# Shaping a minibinder against a CMD domain protein

The target is a CMD domain protein from Alphaproteobacteria.

Target sequence: MDIVDTTTLKAAGIDDYLSVNSFLQKRENIFNLTQKAQEAVLCPKEYGAYNHELRHAIAARICLLNDDQIAADHYSFNAGIYRDLMDPGNTGHDFDLGHVLNFIDKVATRPRDVTEEDIKTLQKAGVKDPDIVRLAELNSFMAYQIRLIAGLRLLKGFES

Starting binder sequence: MSAREKLKKLKEGIEDGGDTLERVLRRLPKRRDDDDDKLDFAVAFVELMKEFQDFVLDLFDELE

In silico complex, binder last:
Amino acid sequence: MDIVDTTTLKAAGIDDYLSVNSFLQKRENIFNLTQKAQEAVLCPKEYGAYNHELRHAIAARICLLNDDQIAADHYSFNAGIYRDLMDPGNTGHDFDLGHVLNFIDKVATRPRDVTEEDIKTLQKAGVKDPDIVRLAELNSFMAYQIRLIAGLRLLKGFES
Amino acid sequence: MSAREKLKKLKEGIEDGGDTLERVLRRLPKRRDDDDDKLDFAVAFVELMKEFQDFVLDLFDELE
């Protein structure tokens, strides 16, 4: 895979070929591994309660919660009927996703405040345990990728 | 805030996200019906975190 085609480098605005930046060449494996993890968390064969389009909408939402419009736009392209859920102001009520989005938003913005009570709240709302794990996995990957992208943007600015 | 301080905060945010996932996994059953997709992500993410540690060290050097 050409790393300039990865979501991470596209969102970071790095579209140069590998030969242009020796640091990115030395660490190209991380971009391929990030893309593999992205596919596993957004496009799993067994999606449970959250199909691929909903996962992309949630990914875009997490991006907007972190003020990353560029990454949000990349993910919103595949959000289908769920696209409006990317707006953090959307409660998800029309899809009966209010409890899910409350959890997503809390993990995305206040991860240290997440406790067992947040898990119990989802369980009481009828979210099955495997589907709670799926949300946590998506949040964890997005927290990683958004910050990786931000770090790459710092590197870009430092080179100038 | 300096670029180095910004990078430290980004690294902390990634660690906080991972800590939250770990807390969720400790409290919930480890199995899902048809766990193939979970195993694929877990394998990919563990390998990714190993590479990320080296990447962060190199990125700190580039910003100095």

Every structure and outcome here is computed rather than measured, with each effect drawn from a comparison of predicted interfaces.

## 1. Ala3Arg + Phe52Leu

What happens when the binder gains an arginine early in helix 1 and trades a ring for leucine in helix 2?

Prediction: The pair is predicted to boost binding and becomes the running best. Binder Ala3 only grazes target Leu154, whereas arginine reaches target Phe158. The new leucine keeps target Ile30 and Tyr144 and adds Leu33. The binder also shifts, and its Lys38 forms a salt bridge with target Glu137, so the benefit may be partly indirect.

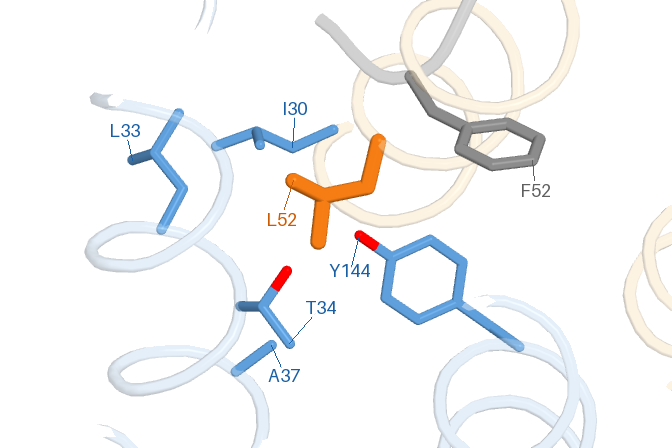
Phe52Leu, with the old side chain gray, the new one orange, and target residues including Ile30, Leu33 and Tyr144 blue. Each close-up shows one of several predicted models, with close polar atoms joined by dashes; the text counts only contacts that most of the models share.

## 2. Leu10Trp + Leu21Asp

How does helix 1 fare with a large ring and an acid replacing two leucines?

Prediction: Binding is predicted to diminish sharply. In a shifted pose, tryptophan leaves target Ala150 for Gly151 and Leu154. Aspartate pairs with target Arg147 but gives up Ala136 and Glu137. Placing an acid near that glutamate may be costly.

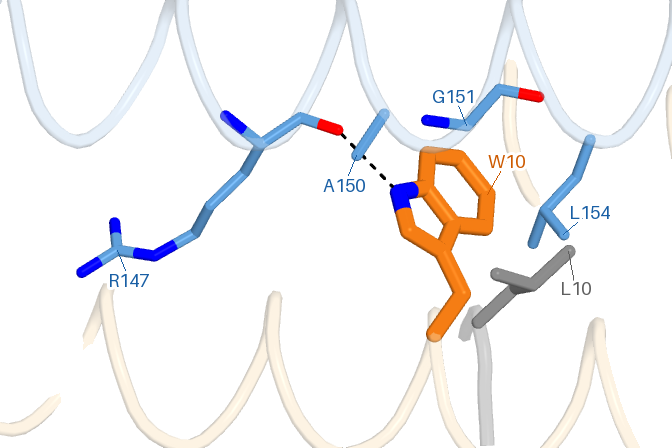
Leu10Trp near target Arg147, Gly151 and Leu154, with the old binder laid onto the new pose.

## 3. Asp16Pro + Val24Leu

What if helix 1 takes a proline and a longer aliphatic side chain?

Prediction: This mutant is predicted to diminish binding. Proline still lies against target Pro111 and Arg112 but cannot keep aspartate's salt bridge to the arginine. Leucine trades target Ala136 for Ile132 and Val133, while binder Thr20 loses its hydrogen bond to the target backbone.

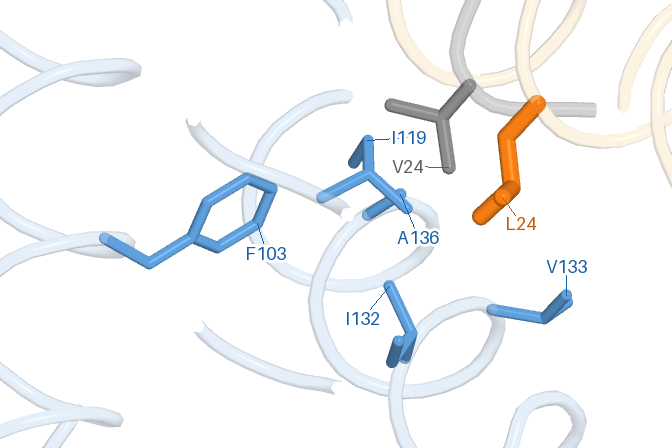
Val24Leu among target Ile119, Ile132, Val133 and Ala136.

## 4. Ile14Phe + Leu21Ile + Asp35Thr + Phe55Met

Suppose hydrophobic residues change shape in both helices and the loop loses a charge. What follows?

Prediction: Together they are predicted to diminish binding. The helical positions keep their target partners, and the loop position has no lasting contact either way. Binder Thr20, however, lets go of target Val114 and the Pro111 backbone, suggesting that shape changes disturb neighbors.

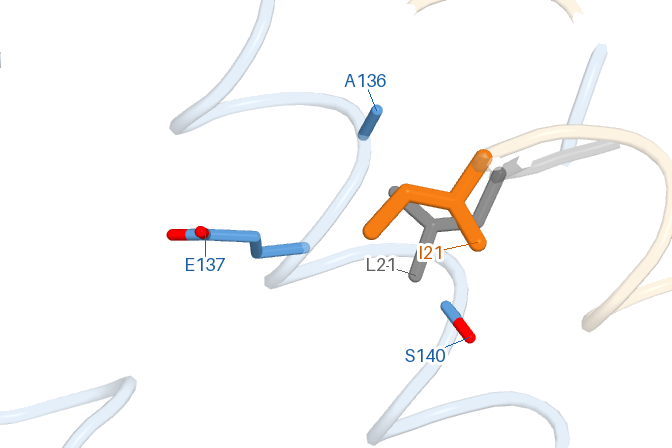
Leu21Ile beside target Ala136, Glu137 and Ser140.

## 5. Met49Phe + Phe60Gln

What comes of adding one ring to helix 2 and removing another?

Prediction: The exchange is predicted to diminish binding greatly. In the running best, binder Met49 rests on target Phe141 and Tyr144, and binder Phe60 on target Arg147 and Gly151. The pose moves and neither replacement holds a contact, so lost packing is the likely cost.

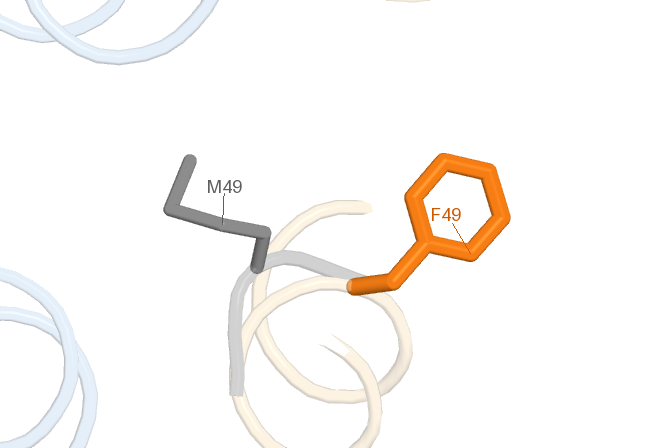
Met49Phe, with the old binder laid onto the new pose and no target residue near enough to draw.

## 6. Gly17Tyr + Val56Trp

What does a large aromatic do at a small position in each helix?

Prediction: Predicted binding diminishes steeply. Binder Gly17 just brushes target Ser140 and Ala143, while tyrosine spreads from target Val107 to Arg147. Tryptophan loses valine's contacts with target Ile30 and Tyr144. The binder shifts, perhaps because these sites lack room for the added bulk.

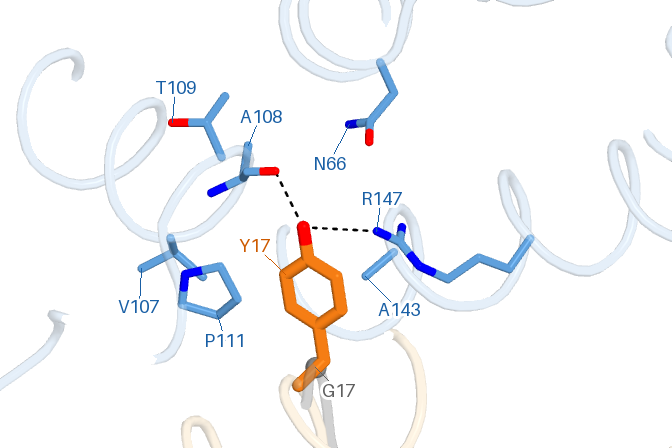
Gly17Tyr among target Val107, Ala108, Pro111, Ala143 and Arg147.

## 7. Leu21Ile + Gln53Tyr

How does isoleucine in helix 1 combine with tyrosine in helix 2?

Prediction: The combination is predicted to diminish binding markedly. Isoleucine keeps leucine's partners, and tyrosine turns glutamine's faint contacts into a hydrogen bond with target Ser140 and packing against Tyr144. Binder Leu48 and Phe60 lose some packing, but the contacts do not explain so large a drop.

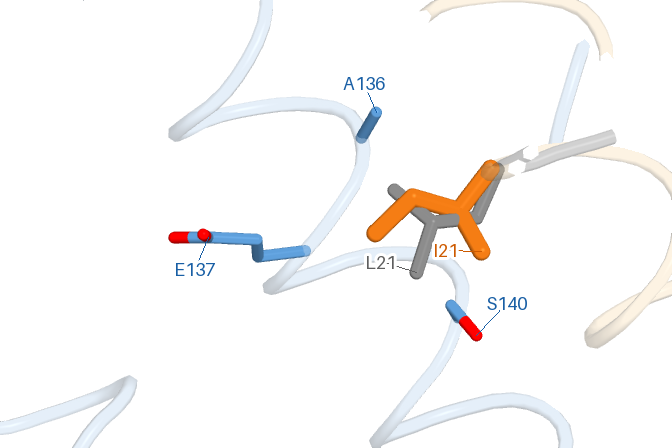
Leu21Ile with target Ala136, Glu137 and Ser140.

## 8. Leu7Trp + Phe45Val + Phe55Asp + Phe60Trp

What if each helix gains a tryptophan while two other rings in helix 2 become smaller residues?

Prediction: Binding is predicted to diminish greatly. Both tryptophans touch target Gly151, but valine scarcely reaches target Val41 and Glu137, where phenylalanine sits firmly. Aspartate puts a charge against nonpolar target Ile30, probably a poor match. Binder Lys38 also loses its salt bridge.

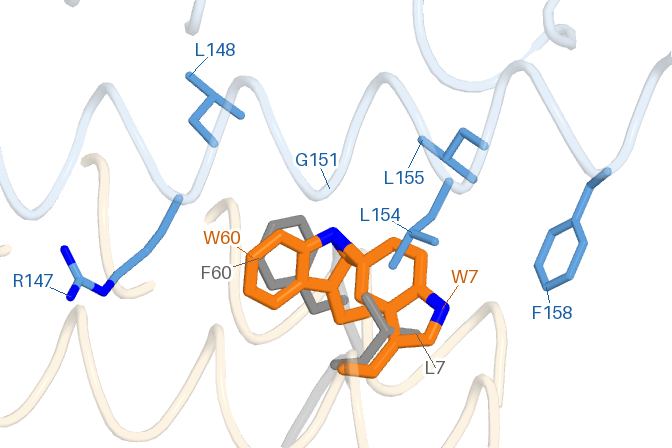
Phe60Trp and Leu7Trp near target Arg147, Gly151, Leu154 and Leu155.

## 9. Leu21Tyr + Lys38Arg + Leu52Asn + Glu62Lys

Where does a ring in helix 1 lead, together with new polar and charged residues along helix 2?

Prediction: This set is predicted to diminish binding severely. Tyrosine keeps the same partners, but arginine loses lysine's whole site, including the bridge to target Glu137. Asparagine drops target Ile30 and Leu33, and the charge reversal at binder position 62 removes a bridge to target Arg27.

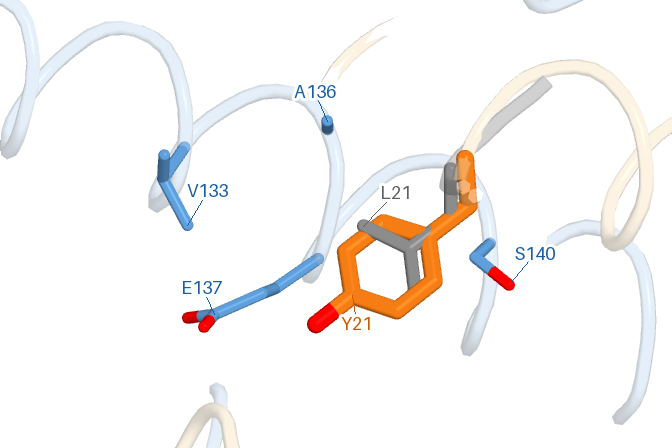
Leu21Tyr beside target Val133, Ala136, Glu137 and Ser140.

## 10. Arg3Asp + Ile14Tyr + Arg27Ile + Asp58Ile

What results from reversing one helical charge, removing two others and adding a tyrosine?

Prediction: Diminished binding is predicted. Binder position 3 moves from target Phe158 to Leu154, and binder position 27 keeps its partners. Tyrosine adds target Ala143, and binder Ile58 finds target Phe23. These gains may be outweighed by losses at binder Lys6 and Thr20.

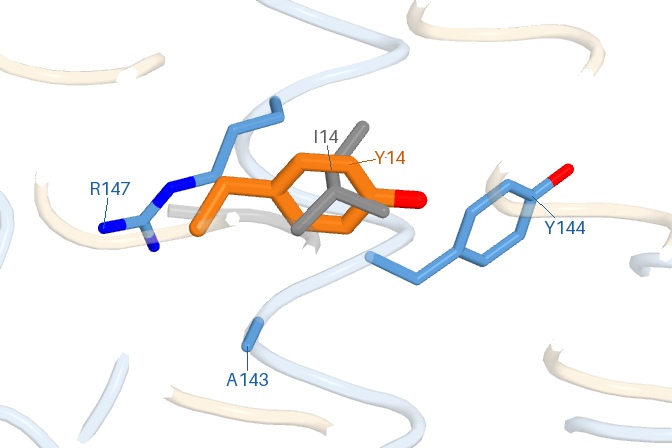
Ile14Tyr with target Ala143, Tyr144 and Arg147.

## 11. Leu7Trp + Ile14Lys + Leu52Phe + Phe60Met

What happens when phenylalanine returns to binder position 52 amid changes in both helices?

Prediction: The mutant is predicted to diminish binding sharply. Lysine loses isoleucine's contact with target Tyr144, and methionine keeps none of binder Phe60's packing. Tryptophan adds target Gly151, and the restored ring trades target Leu33 for Leu148. With the pose shifting too, no single cause stands out.

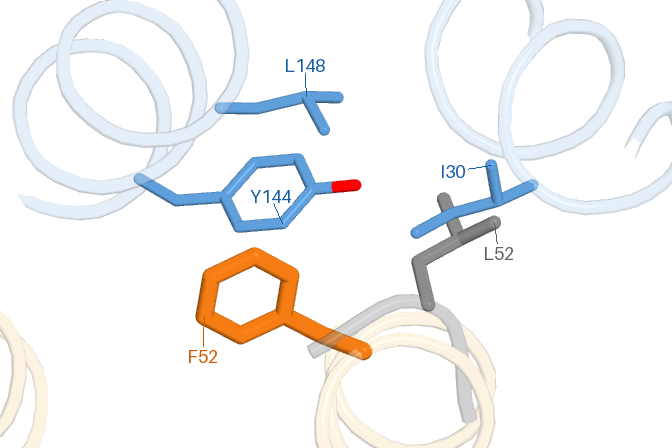
Leu52Phe near target Ile30, Tyr144 and Leu148, with the old binder laid onto the new pose.

## 12. Asp16Val + Gln53Glu

Does it matter if helix 1 loses an acid and helix 2 gains one?

Prediction: Binding is predicted to diminish greatly. Valine, like proline earlier, stays against target Pro111 and Arg112 without the salt bridge, which suggests that the acid is useful there. The binder repositions, and glutamate lacks even glutamine's light contact with target Ser140 and Tyr144.

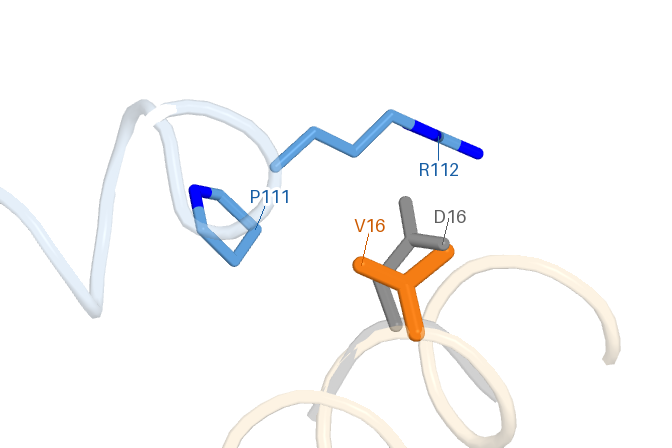
Asp16Val beside target Pro111 and Arg112.

## 13. Leu21Met + Arg23Leu + Leu25Phe + Leu63Met

How do three nonpolar replacements in helix 1 and one ending helix 2 fare?

Prediction: Binding is predicted to stay about level, so the running best stands. Binder Met21 preserves leucine's contacts, and binder Met63 adds target Leu154 and Leu155. Meanwhile arginine's hydrogen bonds to the target backbone vanish, and phenylalanine loses target Val133. Gains and losses may cancel.

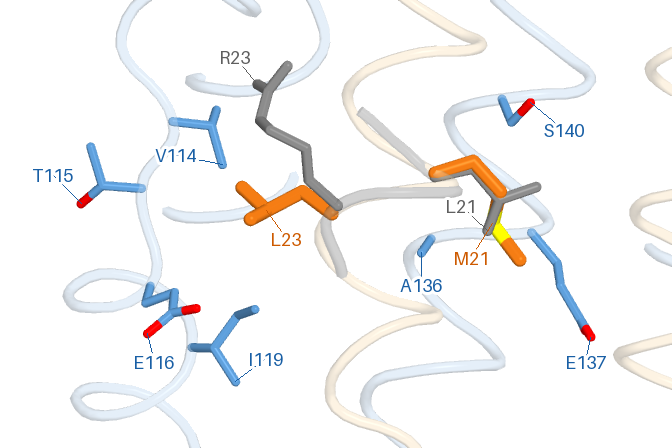
Leu21Met and Arg23Leu near target Val114, Thr115, Ala136, Glu137 and Ser140.

## 14. Arg3Leu + Gly13Asp + Asp35Leu + Leu59Val

What if charges change in helix 1 and the loop while a helix 2 leucine shortens?

Prediction: These changes are predicted to diminish binding strongly. Binder Leu3 keeps target Phe158, and binder positions 13 and 35 make little or no contact. Valine leaves target Phe23 and Leu24 for Leu155, and the altered pose separates binder Lys38 from target Glu137. Either loss could contribute.

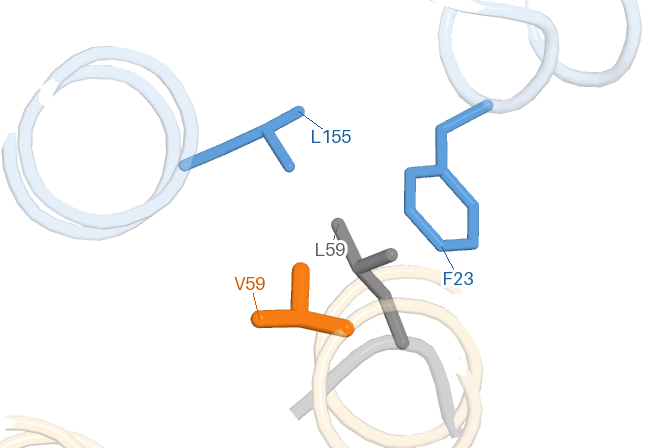
Leu59Val near target Phe23 and Leu155, with the old binder laid onto the new pose.

## 15. Arg3Ile + Thr20Ile + Val24Leu + Asp35Leu

What does a more hydrophobic helix 1 and loop bring?

Prediction: Predicted binding diminishes. Binder Ile3 retains target Phe158, and binder Leu35 gains target Asp129 and Pro130. Binder Ile20, however, has no hydroxyl to offer the backbone of target Pro111. Binder Leu24 again leaves target Ala136, hinting that its shape fits less well than valine's.

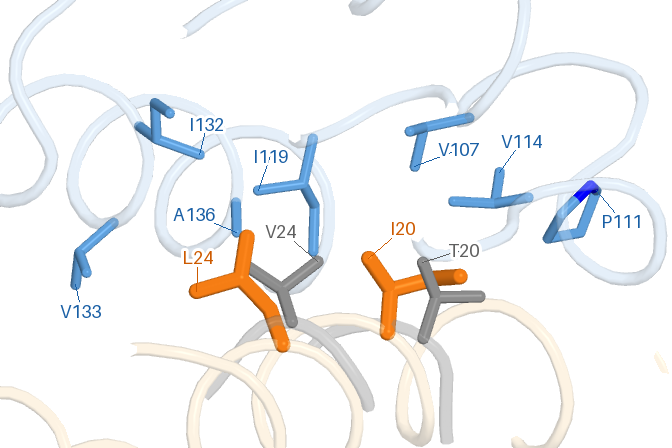
Thr20Ile and Val24Leu among target Val107, Pro111, Val114, Ile119 and Ala136.

## 16. Phe41Lys + Phe55Leu + Leu59Phe + Leu63Asn

What if helix 2 sheds two rings, gains another, and takes polar residues near its ends?

Prediction: This mutant is predicted to boost binding and becomes the running best. Lysine forms a salt bridge with target Glu46, replacing a ring that hardly engages. Binder Leu59 meets target Phe23 and Leu24, whereas phenylalanine spans target Phe23, Arg27, Ile30, Leu152 and Leu155. Binder Leu55 keeps target Ile30, and asparagine trades target Phe23 for Leu155. The charge pair and the fuller nonpolar packing are plausible causes, though neither is isolated.

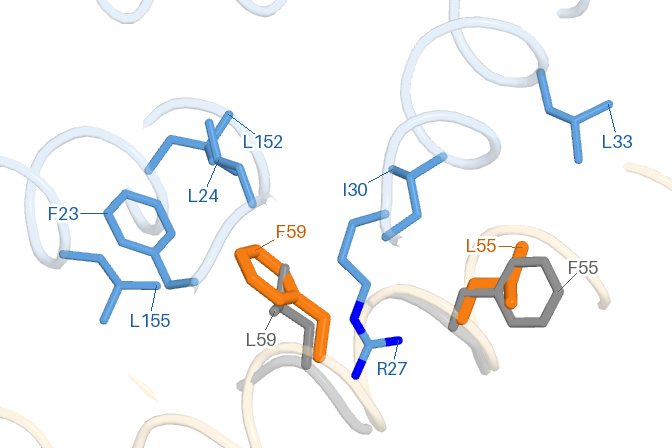
Leu59Phe and Phe55Leu among target Phe23, Arg27, Ile30, Leu152 and Leu155.

## 17. Val24Ile + Lys38Gln

How do an extra carbon in helix 1 and a neutral amide in helix 2 affect things?

Prediction: Predicted binding is essentially unchanged, and neither change is kept. Isoleucine, unlike leucine, retains target Ala136, and it adds Phe103 and Val114. Glutamine hydrogen bonds to target Arg134 and Glu137, which may compensate for lysine's salt bridge.

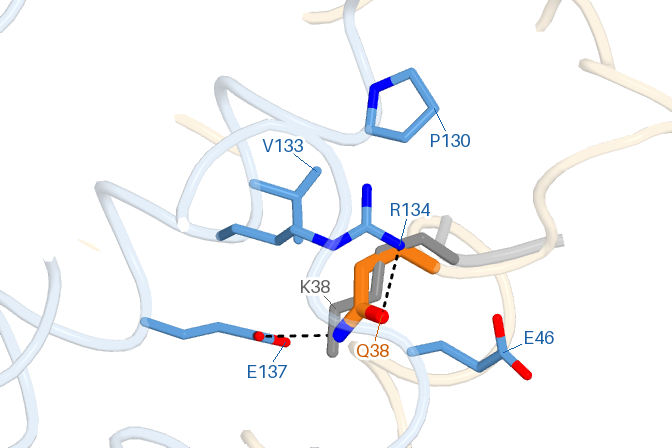
Lys38Gln near target Pro130, Val133, Arg134 and Glu137.

## 18. Glu12Gln + Leu39Tyr

What follows from neutralizing a helix 1 acid and putting tyrosine early in helix 2?

Prediction: The pair is predicted to leave binding about the same, and the running best stays. Binder position 12 only skims target Arg112 in either form. Tyrosine gives up leucine's contact with target Val133, suggesting that this contact matters little.

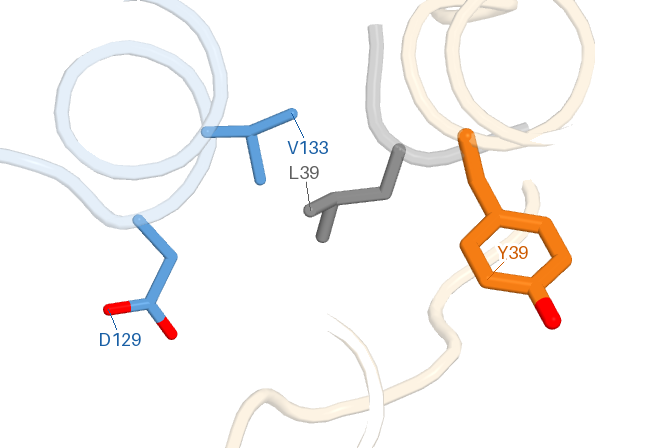
Leu39Tyr with target Asp129 and Val133.

## 19. Arg3Lys + Pro29Lys + Lys41Phe + Asp58Pro

What if lysines enter helix 1 and the loop while helix 2 takes a ring and a proline?

Prediction: Binding is predicted to diminish greatly. Binder Lys3 keeps target Phe158, and the loop lysine finds no partner. Phenylalanine touches target Val41 and Glu137 but forfeits the bridge to Glu46. Proline removes a bridge to target Arg27 and may strain the helix. Binder Lys38 loses its bridge as well.

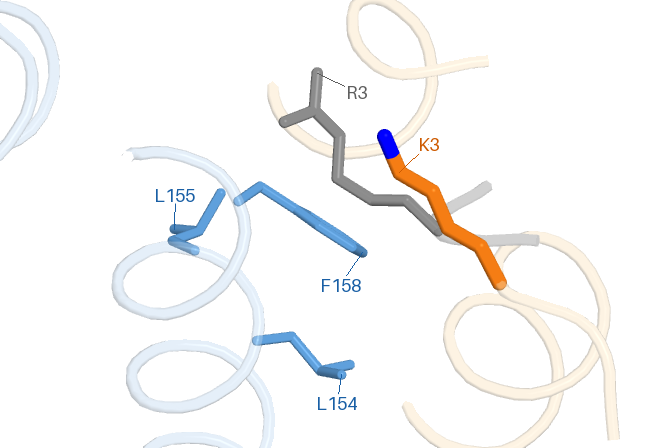
Arg3Lys near target Leu154, Leu155 and Phe158.

## What does this target want from a binder?

The overall best combines mutants 1 and 16, Ala3Arg + Phe41Lys + Phe52Leu + Phe55Leu + Leu59Phe + Leu63Asn. It is predicted to bind far better than the start, with a confidently modelled interface.

Final sequence: MSRREKLKKLKEGIEDGGDTLERVLRRLPKRRDDDDDKLDKAVAFVELMKELQDLVLDFFDENE

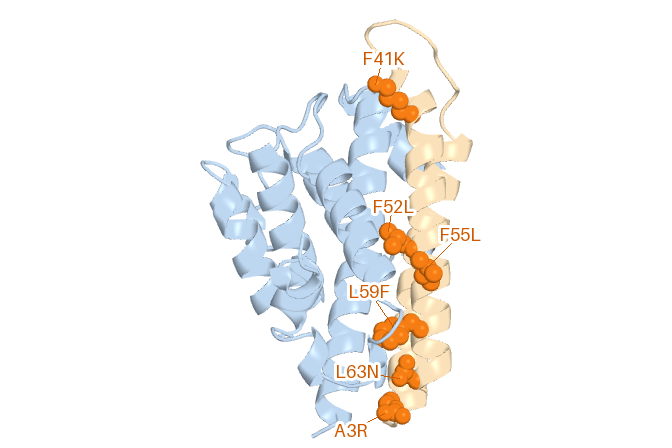
The final complex, with the target pale blue, the binder pale orange and side chains that differ from the start as orange spheres.

Because the changes come in groups, preferences at single positions are inferences. On binder helix 2, the predictions favor a nonpolar face of Met49, Leu52, Leu55, Val56, Phe59 and Phe60, covering the target around Phe23, Ile30, Tyr144 and Leu148. On binder helix 1, they favor tiny Gly17, hydroxyl-bearing Thr20, leucine or methionine at 21, and valine or isoleucine at 24.

Around this core, the predictions favor matched polar partners: binder Asp16 with target Arg112, binder Lys41 with target Glu46, binder Asp58 and Glu62 with target Arg27, and lysine or glutamine at binder position 38 with target Glu137. They disfavor breaking these pairs, placing acids at binder positions 21 or 55, and crowding large rings into binder positions 17 and 56. Added bulk looks most promising where it fills a nonpolar patch and leaves these pairs intact.